# Tuning an antibody against a ferritin-like protein

The starting design is an antibody Fv that sits against a mostly helical surface of a ferritin-like protein from Erysipelothrix. Every structure and binding outcome here is a computer prediction, and none comes from an assay.

Target sequence: MNNLYEEMNVFLADQIVLGMKIHNIHWFLKGEGFFPVHEQMDTYYEEAEERIDEVAERLLTIGSKPVGNLAEVLKMTSIKELDQSWKTAKEGFEHLIVDFEHMNRSALRLVELAEAANDPGTADYFTAVSQDLGKNLWMFNAYIRD

Starting design: VH: QVQLQESGPGLVKPSETLSLTCTVSGFSRRLRYMHWVRQAPGKGLEWLGVIARDGLTSYNTPFTSRLTISVDTSKNQFSLKLSSVTAADTAVYYCARLKLGFFDHWGQGTLVTVSS VL: EIVLTQSPDFQSVTPKEKVTITCRASQSYRGFNHWYQQKPDQSPKLLIKHASELASGIPSRFSGSGSGTDFTLTINSLEAEDAATYYCQQSGDDHLTFGQGTKLEIK

Folding the sequences together gives this model.
């Protein structure tokens, strides 16, 4: 039970930092494909924001407490922040691929932990998360390939 | 529940400016972008341009000198102006939302006829 | 500019038959192809997104495939309500483009 809550909070912390990275890419985007990629980042940020709320509320629902301040988030996360330099669309997607792969591995580990804890609701939630992340990864990889 | 509605005069004289408004309702979050697409009678779809809520625009090449797309954030409204119109600009005009590369919501469209 | 060429421009078809519409891009591009259905006096309706994903509420007789420069919309068992004009659209460039359209009529 503590291992499930602990890993869910690491996922939440990672998702919060990833939301900021999506905004960074959105704001500092340069070069070819600006408008379509600028629009796409806005959608991915919305998805990240929704996931943050869902994970936090699930933690509360199952009797735990979500991480709720940036100082603690930064201690928990393994996601590296971006600098404030201008980025091409390809560079932006390359960063997201690395991070979304990490998030997908974390989601799959959380499915296993939730099943072991007899929490099918949490297992079902992170199964759906893994499917969404996989779809996003497919789209990111399609963008950076020739 | 999501609604995009175009409005404006249905008849415009040649050489004048066509002016349309797109009103947005039913979204849980304010839209950040709006696209405009037109369709001449019996013809295909033609993308005109896009605006972000911060005012950045991108216009299809043939329209760069005549097209102005704008936003009034206080009214949640997007507007299109096309100057120096001719009969070739007679079309149904749509506003539409793009999401991840495809248009998932379209307005009803409004026919604008350019005639002297 | 990425030009999308559809084939055929027009086809008169018998109900319950299979219909195939193609969309060819003038060059490869980063991004995806999408398909719309438009009936007279109506706005376009999304059918297929990202080359092969069926849009919400669209019957399973519709399917999409393709990659690179060549994309296909298939209607496996045509119904009378499928009489419409079909458009492909690319989202891989700063300027979006549509195919010229394919009109299907029922015999």
């Amino acid at each position: 039970m503590n291992n499930l809550y602990e890993e869910m909070n690491v996922f939440l912390a990672d998702q919060i930092v990833l939301g900021m990275k999506i905004h960074n890419i959105h704001w500092f985007l340069k070069g070819e494909g600006f408008f379509p990629v600028h629009e796409q980042m806005d959608t991915y940020y919305e998805e990240a924001e929704e996931r943050i709320d869902e994970v936090a509320e699930r933690l509360l629902t199952i009797g735990s407490k979500p991480v709720g301040n940036l100082a603690e988030v930064l201690k928990m996360t393994s996601i590296k922040e971006l600098d404030q330099s201008w980025k091409t669309a390809k560079e932006g997607f390359e960063h997201l691929i690395v991070d979304f792969e990490h998030m997908n591995r974390s989601a799959l580990r959380l499915v296993e932990l939730a099943e072991a804890a007899n929490d099918p609701g949490t297992a079902d939630y992170f199964t759906a998360v893994s499917q969404d992340l996989g779809k996003n990864l497919w789209m990111f990889n399609a963008y950076i390939r020739d | 529940q999501v609604q995009l509605q175009e409005s404006g005069p249905g008849l415009v004289k040649p050489s004048e400016t066509l002016s349309l408004t797109c009103t947005v309702s039913g979204f849980s979050r304010r839209l950040r972008y709006m696209h405009w697409v037109r369709q001449a009678p019996g013809k295909g779809l033609e993308w005109l341009g896009v605006i972000a809520r911060d005012g950045l625009t991108s216009y299809n090449t043939p329209f760069t000198s005549r097209l102005t797309i704008s936003v009034d954030t206080s009214k949640n409204q997007f507007s299109l102006k096309l100057s120096s119109v001719t009969a070739a600009d007679t079309a149904v005009y749509y506003c539409a939302r793009l999401k991840l590369g495809f248009f998932d919501h379209w307005g009803q469209g409004t026919l604008v006829t350019v005639s002297s | 500019e990425i030009v999308l060429t559809q084939s055929p421009d027009f086809q008169s078809v018998t109900p319950k038959e299979k219909v195939t519409i193609t969309c060819r891009a003038s060059q490869s591009y980063r991004g995806f192809n999408h398909w719309y259905q438009q009936k007279p006096d109506q706005s376009p309706k999304l059918l297929i997104k990202h080359a092969s994903e069926l849009a919400s509420g669209i019957p399973s007789r519709f399917s999409g495939s393709g990659s690179g420069t060549d994309f296909t919309l298939t209607i496996n068992s045509l119904e009378a309500e499928d009489a419409a004009t079909y458009y492909c659209q690319q989202s891989g460039d700063d300027h979006l483009t549509f195919g010229q359209g394919t009109k299907l009529e029922i015999k």

Binder residues are labelled HC (heavy chain) or LC (light chain) and numbered sequentially along each chain, not by an antibody scheme.

The HC lies along the target from Phe34 to Glu49. Its first binding loop, CDR-H1, meets the acidic Glu39, Asp42 and Glu49, CDR-H2 covers Phe34 and Phe35, and CDR-H3 reaches across Gln40 and Thr43 to Met139. The LC mainly covers the target's C-terminal end, from Lys135 to Asp146. Each candidate is built on the best design so far, called the working design.

## Candidate 1: LC Phe32Val

Versus the working design, the LC Phe32Val variant is predicted to be the weaker binder. The phenylalanine, in CDR-L1, rests against target Trp138, Met139 and Ala142. With valine, the binder cannot be placed reliably, so its new contacts are unknown. The short side chain probably covers too little of this hydrophobic patch, and phenylalanine stays.

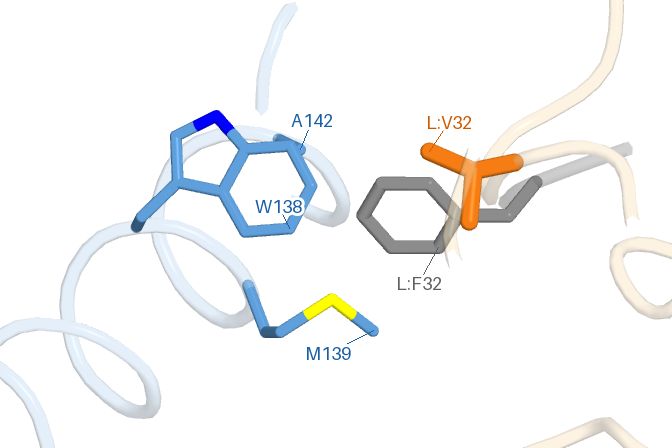
LC Phe32Val, with the old side chain in gray, the new one in orange, and target Trp138, Met139 and Ala142 in blue. Here and below, any dashes link polar atoms that lie close in one sampled model; the text counts only contacts that most of the models share.

## Candidate 2: HC His35Pro

The HC His35Pro variant is one to drop, as it is expected to bind worse. This CDR-H1 histidine touches target Glu39 and hydrogen bonds to it, while the proline version has no dependable pose. Proline cannot donate that hydrogen bond, and its ring may also distort the backbone at the base of the loop.

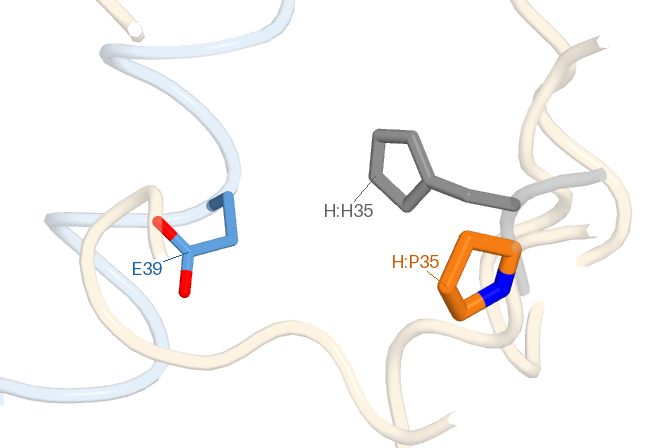
HC His35Pro beside target Glu39.

## Candidate 3: HC Thr57Ser

After HC Thr57Ser, the predicted affinity is about the same. Threonine at this CDR-H2 position only grazes target Phe35, and so does serine. The lost methyl group seems to contribute little, and with nothing gained, the working design keeps threonine.

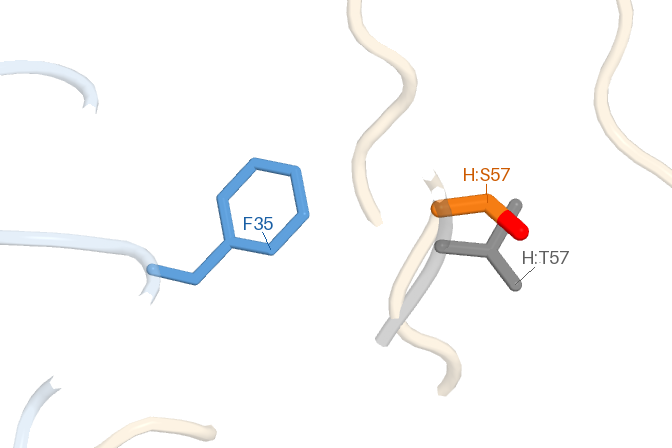
HC Thr57Ser near target Phe35.

## Candidate 4: LC Arg30Ile

With LC Arg30Ile, the binder is modelled to hold the target less firmly. This CDR-L1 arginine lies against target Tyr143, hydrogen bonds to the backbone of Tyr143 and Ile144, and forms a salt bridge with Asp146. Isoleucine leaves the binder's position uncertain. Its side chain has neither a charge nor a hydrogen bond donor, which probably explains the loss, and the change is discarded.

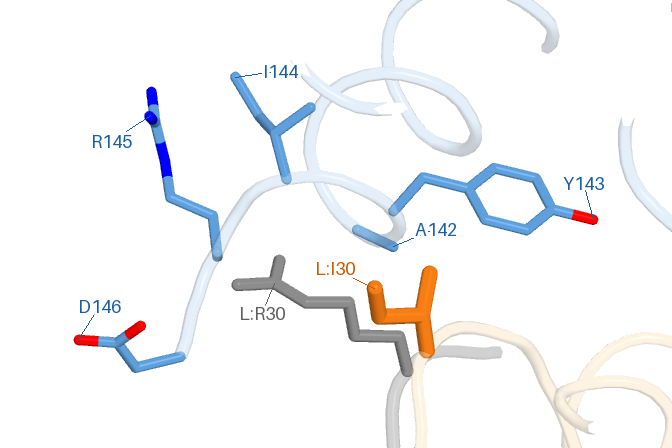
LC Arg30Ile with target residues Ala142 through Asp146.

## Candidate 5: HC Leu56Val

The HC Leu56Val variant is computed to be a weaker binder than the working design. The CDR-H2 leucine leans on target Phe34, and no trustworthy arrangement emerges with valine. Valine is also hydrophobic, but it is shorter and branches closer to the backbone, so reach or shape may matter here. Leucine is retained.

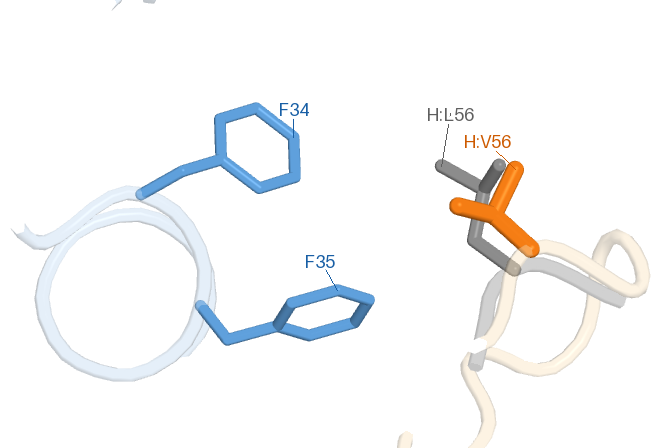
HC Leu56Val beside target Phe34 and Phe35.

## Candidate 6: LC Arg30Thr

The LC Arg30Thr variant is set aside, with worse predicted binding. Arginine's links to target Tyr143, Ile144 and Asp146 give way to a complex too uncertain to interpret. Threonine can hydrogen bond, but it is short and neutral. Taken with isoleucine, it suggests that this site needs length, positive charge or both.

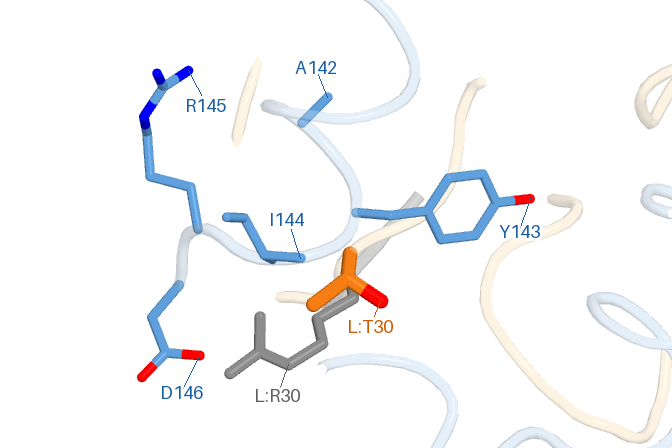
LC Arg30Thr with the target's C-terminal residues, including Tyr143, Ile144 and Asp146.

## Candidate 7: HC Leu56Gln

After HC Leu56Gln, the computed affinity is lower, so leucine remains. How the variant docks is unresolved, but glutamine has the length that valine lacks, and its polar amide is plausibly a poorer partner for target Phe34. Both results fit a preference for leucine's combination of shape and nonpolar surface.

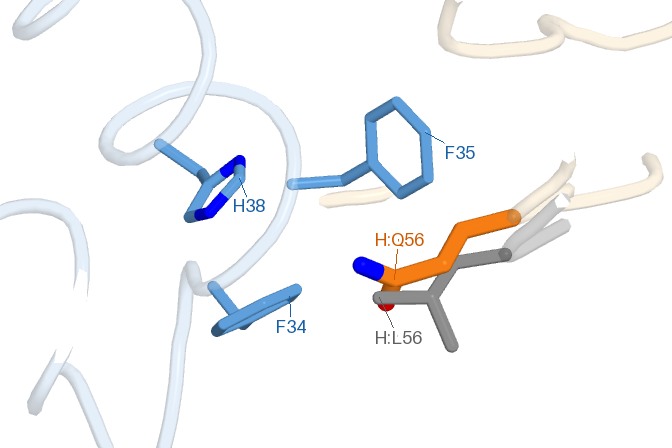
HC Leu56Gln near target Phe34, Phe35 and His38.

## Candidate 8: LC Phe32Met

With LC Phe32Met, the binder is expected to grip the target less firmly. The prediction does not settle on a pose that would show what replaces the ring's contacts with target Trp138, Met139 and Ala142. Methionine is larger than valine and still falls short, suggesting that a flat, rigid ring suits this patch. The working design is still the starting one.

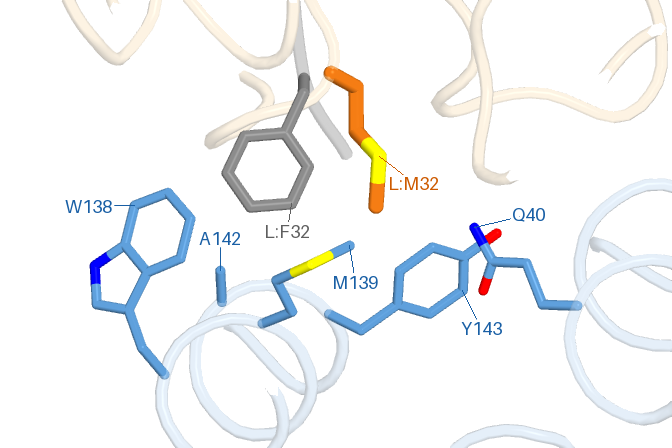
LC Phe32Met with target Gln40, Trp138, Met139, Ala142 and Tyr143.

## Candidate 9: HC Gly101Phe

Versus the working design, the HC Gly101Phe variant is predicted to be the stronger binder. Glycine at this CDR-H3 position makes no consistent contact. Phenylalanine reaches target Pro36, Val37, Gln40, Met139 and Tyr143, and filling this largely hydrophobic space between helices is the likely source of the gain.

Other residues adjust. HC Leu98 now touches target Pro36, and LC Arg30 touches target Lys90. HC Leu100 trades its contacts with target Thr43 and Tyr44 for a hydrogen bond from its backbone to Gln40, and LC Lys49 no longer sits near the like charge of target Lys135. The change is carried forward.

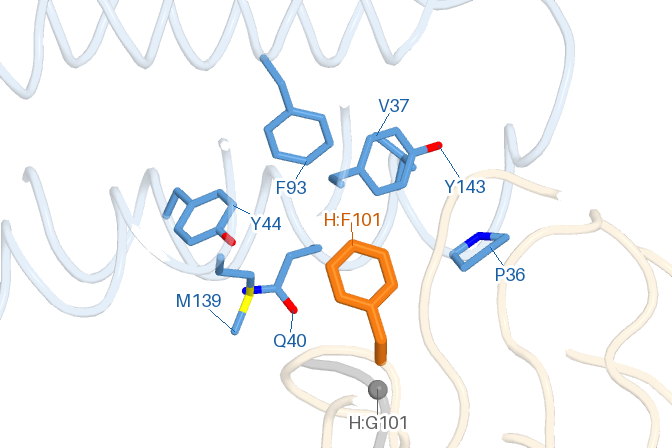
HC Gly101Phe among target residues including Pro36, Val37, Gln40, Met139 and Tyr143.

## Candidate 10: HC Ser58Asn

The HC Ser58Asn variant is a keeper, modelled to bind better. Both serine and asparagine at this CDR-H2 position sit against target Phe35, which LC Asp94 now touches too. Meanwhile, HC Arg32 loses its salt bridge to target Asp42, and HC Tyr33 loses its contact with target Phe35 and its hydrogen bond to His38. The larger amide may improve the fit around Phe35, but these mixed shifts do not clearly explain the gain.

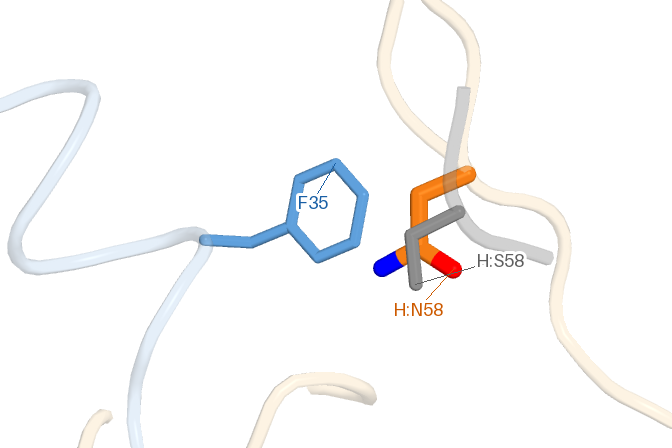
HC Ser58Asn beside target Phe35.

## Candidate 11: LC Asp94Asn

After LC Asp94Asn, the expected affinity is essentially unchanged. In CDR-L3, either residue hydrogen bonds to the backbone of target Phe34 and Phe35 and rests against Phe35. The negative charge appears dispensable when shape and hydrogen bonding are preserved. The working design keeps aspartate.

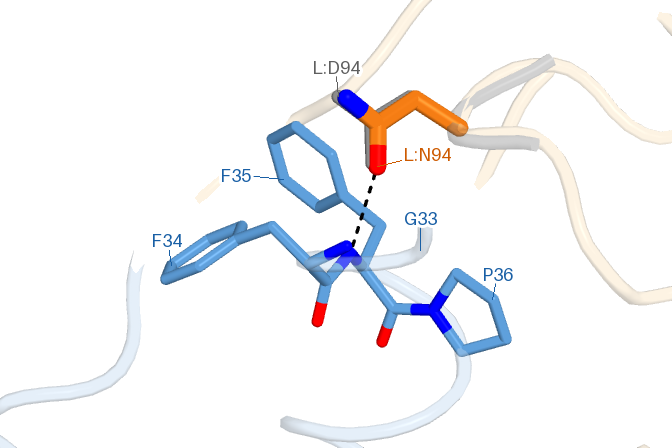
LC Asp94Asn with target Gly33, Phe34, Phe35 and Pro36.

## Candidate 12: LC Arg30Val

With LC Arg30Val, the binder is predicted to hold the target far less firmly. By now the arginine touches target Lys90, Tyr143 and Ile144, while keeping its hydrogen bonds to the target backbone and its salt bridge to Asp146. Valine's side chain cannot make those polar links, and no reliable binding mode is found. Even the improved design seems to depend on this arginine, so it stays.

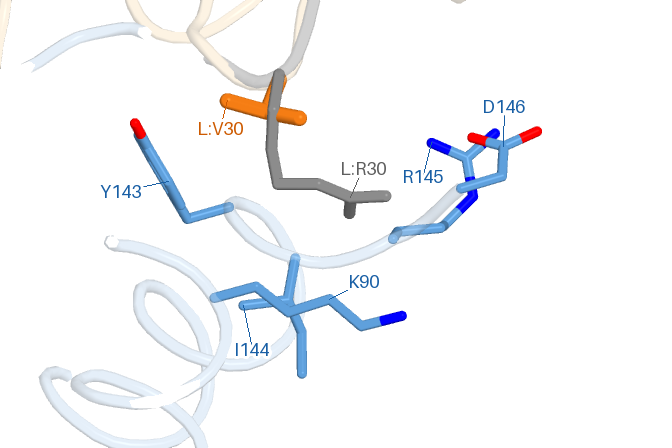
LC Arg30Val with target Lys90 and Tyr143 through Asp146.

## Candidate 13: HC Leu100His

Compared with the working design, the HC Leu100His variant is computed to be the stronger binder. Leucine at this CDR-H3 position contacts target Met139 and uses its backbone to hydrogen bond with Gln40. Histidine preserves both and adds a side-chain hydrogen bond to Gln40. Its ring probably suits a spot where polar and nonpolar surfaces meet, and it joins the working design.

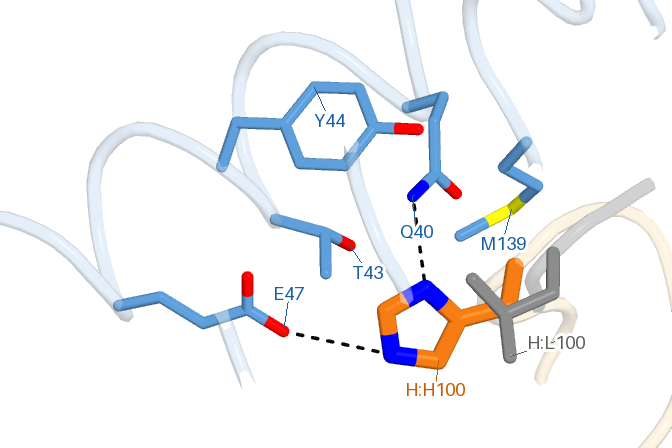
HC Leu100His with target Gln40, Thr43, Tyr44, Glu47 and Met139.

## Candidate 14: LC Phe32Val

On the updated working design, the LC Phe32Val variant is dropped for worse predicted binding. This time the new contacts can be read: phenylalanine spans target Met139, Ala142 and Tyr143, whereas valine reaches only Ala142. LC Arg30 also loses its hydrogen bonds to the backbone of target Tyr143 and Arg145.

HC Arg32 gains a salt bridge to target Glu46, and HC Phe101 picks up contacts with target Phe93 and Tyr143, but these do not compensate. The LC Phe32 ring may both cover the helix and help position the nearby arginine.

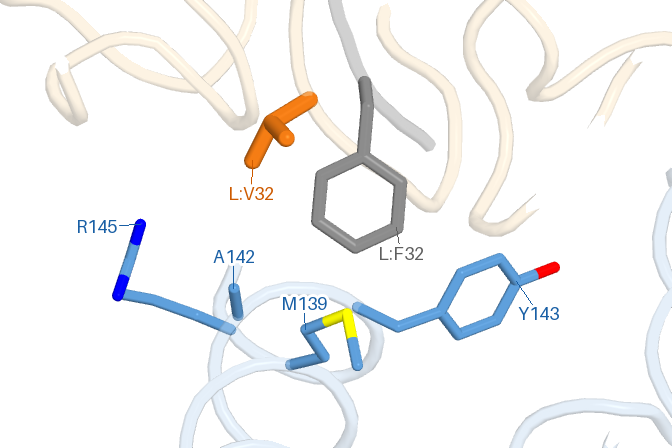
LC Phe32Val with target Met139, Ala142, Tyr143 and Arg145.

## The final design

The best design is candidate 13, which carries HC Ser58Asn/Leu100His/Gly101Phe and the original LC. It is predicted to bind far better than the start, although confidence in its modelled interface is only moderate.

Final design: VH: QVQLQESGPGLVKPSETLSLTCTVSGFSRRLRYMHWVRQAPGKGLEWLGVIARDGLTNYNTPFTSRLTISVDTSKNQFSLKLSSVTAADTAVYYCARLKHFFFDHWGQGTLVTVSS VL: EIVLTQSPDFQSVTPKEKVTITCRASQSYRGFNHWYQQKPDQSPKLLIKHASELASGIPSRFSGSGSGTDFTLTINSLEAEDAATYYCQQSGDDHLTFGQGTKLEIK

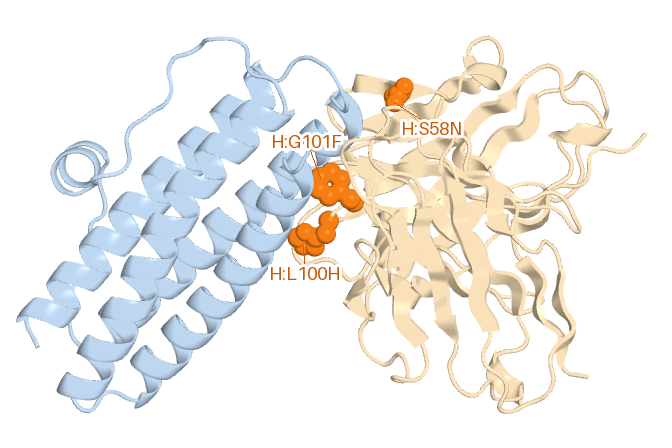
The final complex, with the target in pale blue, the binder in pale orange, and the HC Ser58Asn/Leu100His/Gly101Phe side chains as orange spheres.

## What this target wants from a binder

The predictions favor a CDR-H3 that fills the space between the target's helices. That means a large hydrophobic ring at HC 101, against target Pro36, Val37 and Met139, and a residue at HC 100 that can both pack and hydrogen bond to target Gln40, as histidine does. Nearby, HC His35 is worth keeping as a partner for target Glu39, though only proline was tried in its place.

At the target's C-terminal end, they favor a long, positive arginine at LC 30 to engage the backbone and Asp146, and an aromatic ring at LC 32 over Met139, Ala142 and Tyr143. Around target Phe34 and Phe35, they prefer leucine at HC 56 and asparagine at HC 58. HC 57 accepts threonine or serine, and LC 94 accepts aspartate or asparagine.

The changes to avoid, by these predictions, are short neutral side chains at LC 30, valine or methionine at LC 32, a shorter or polar residue at HC 56, and proline at HC 35.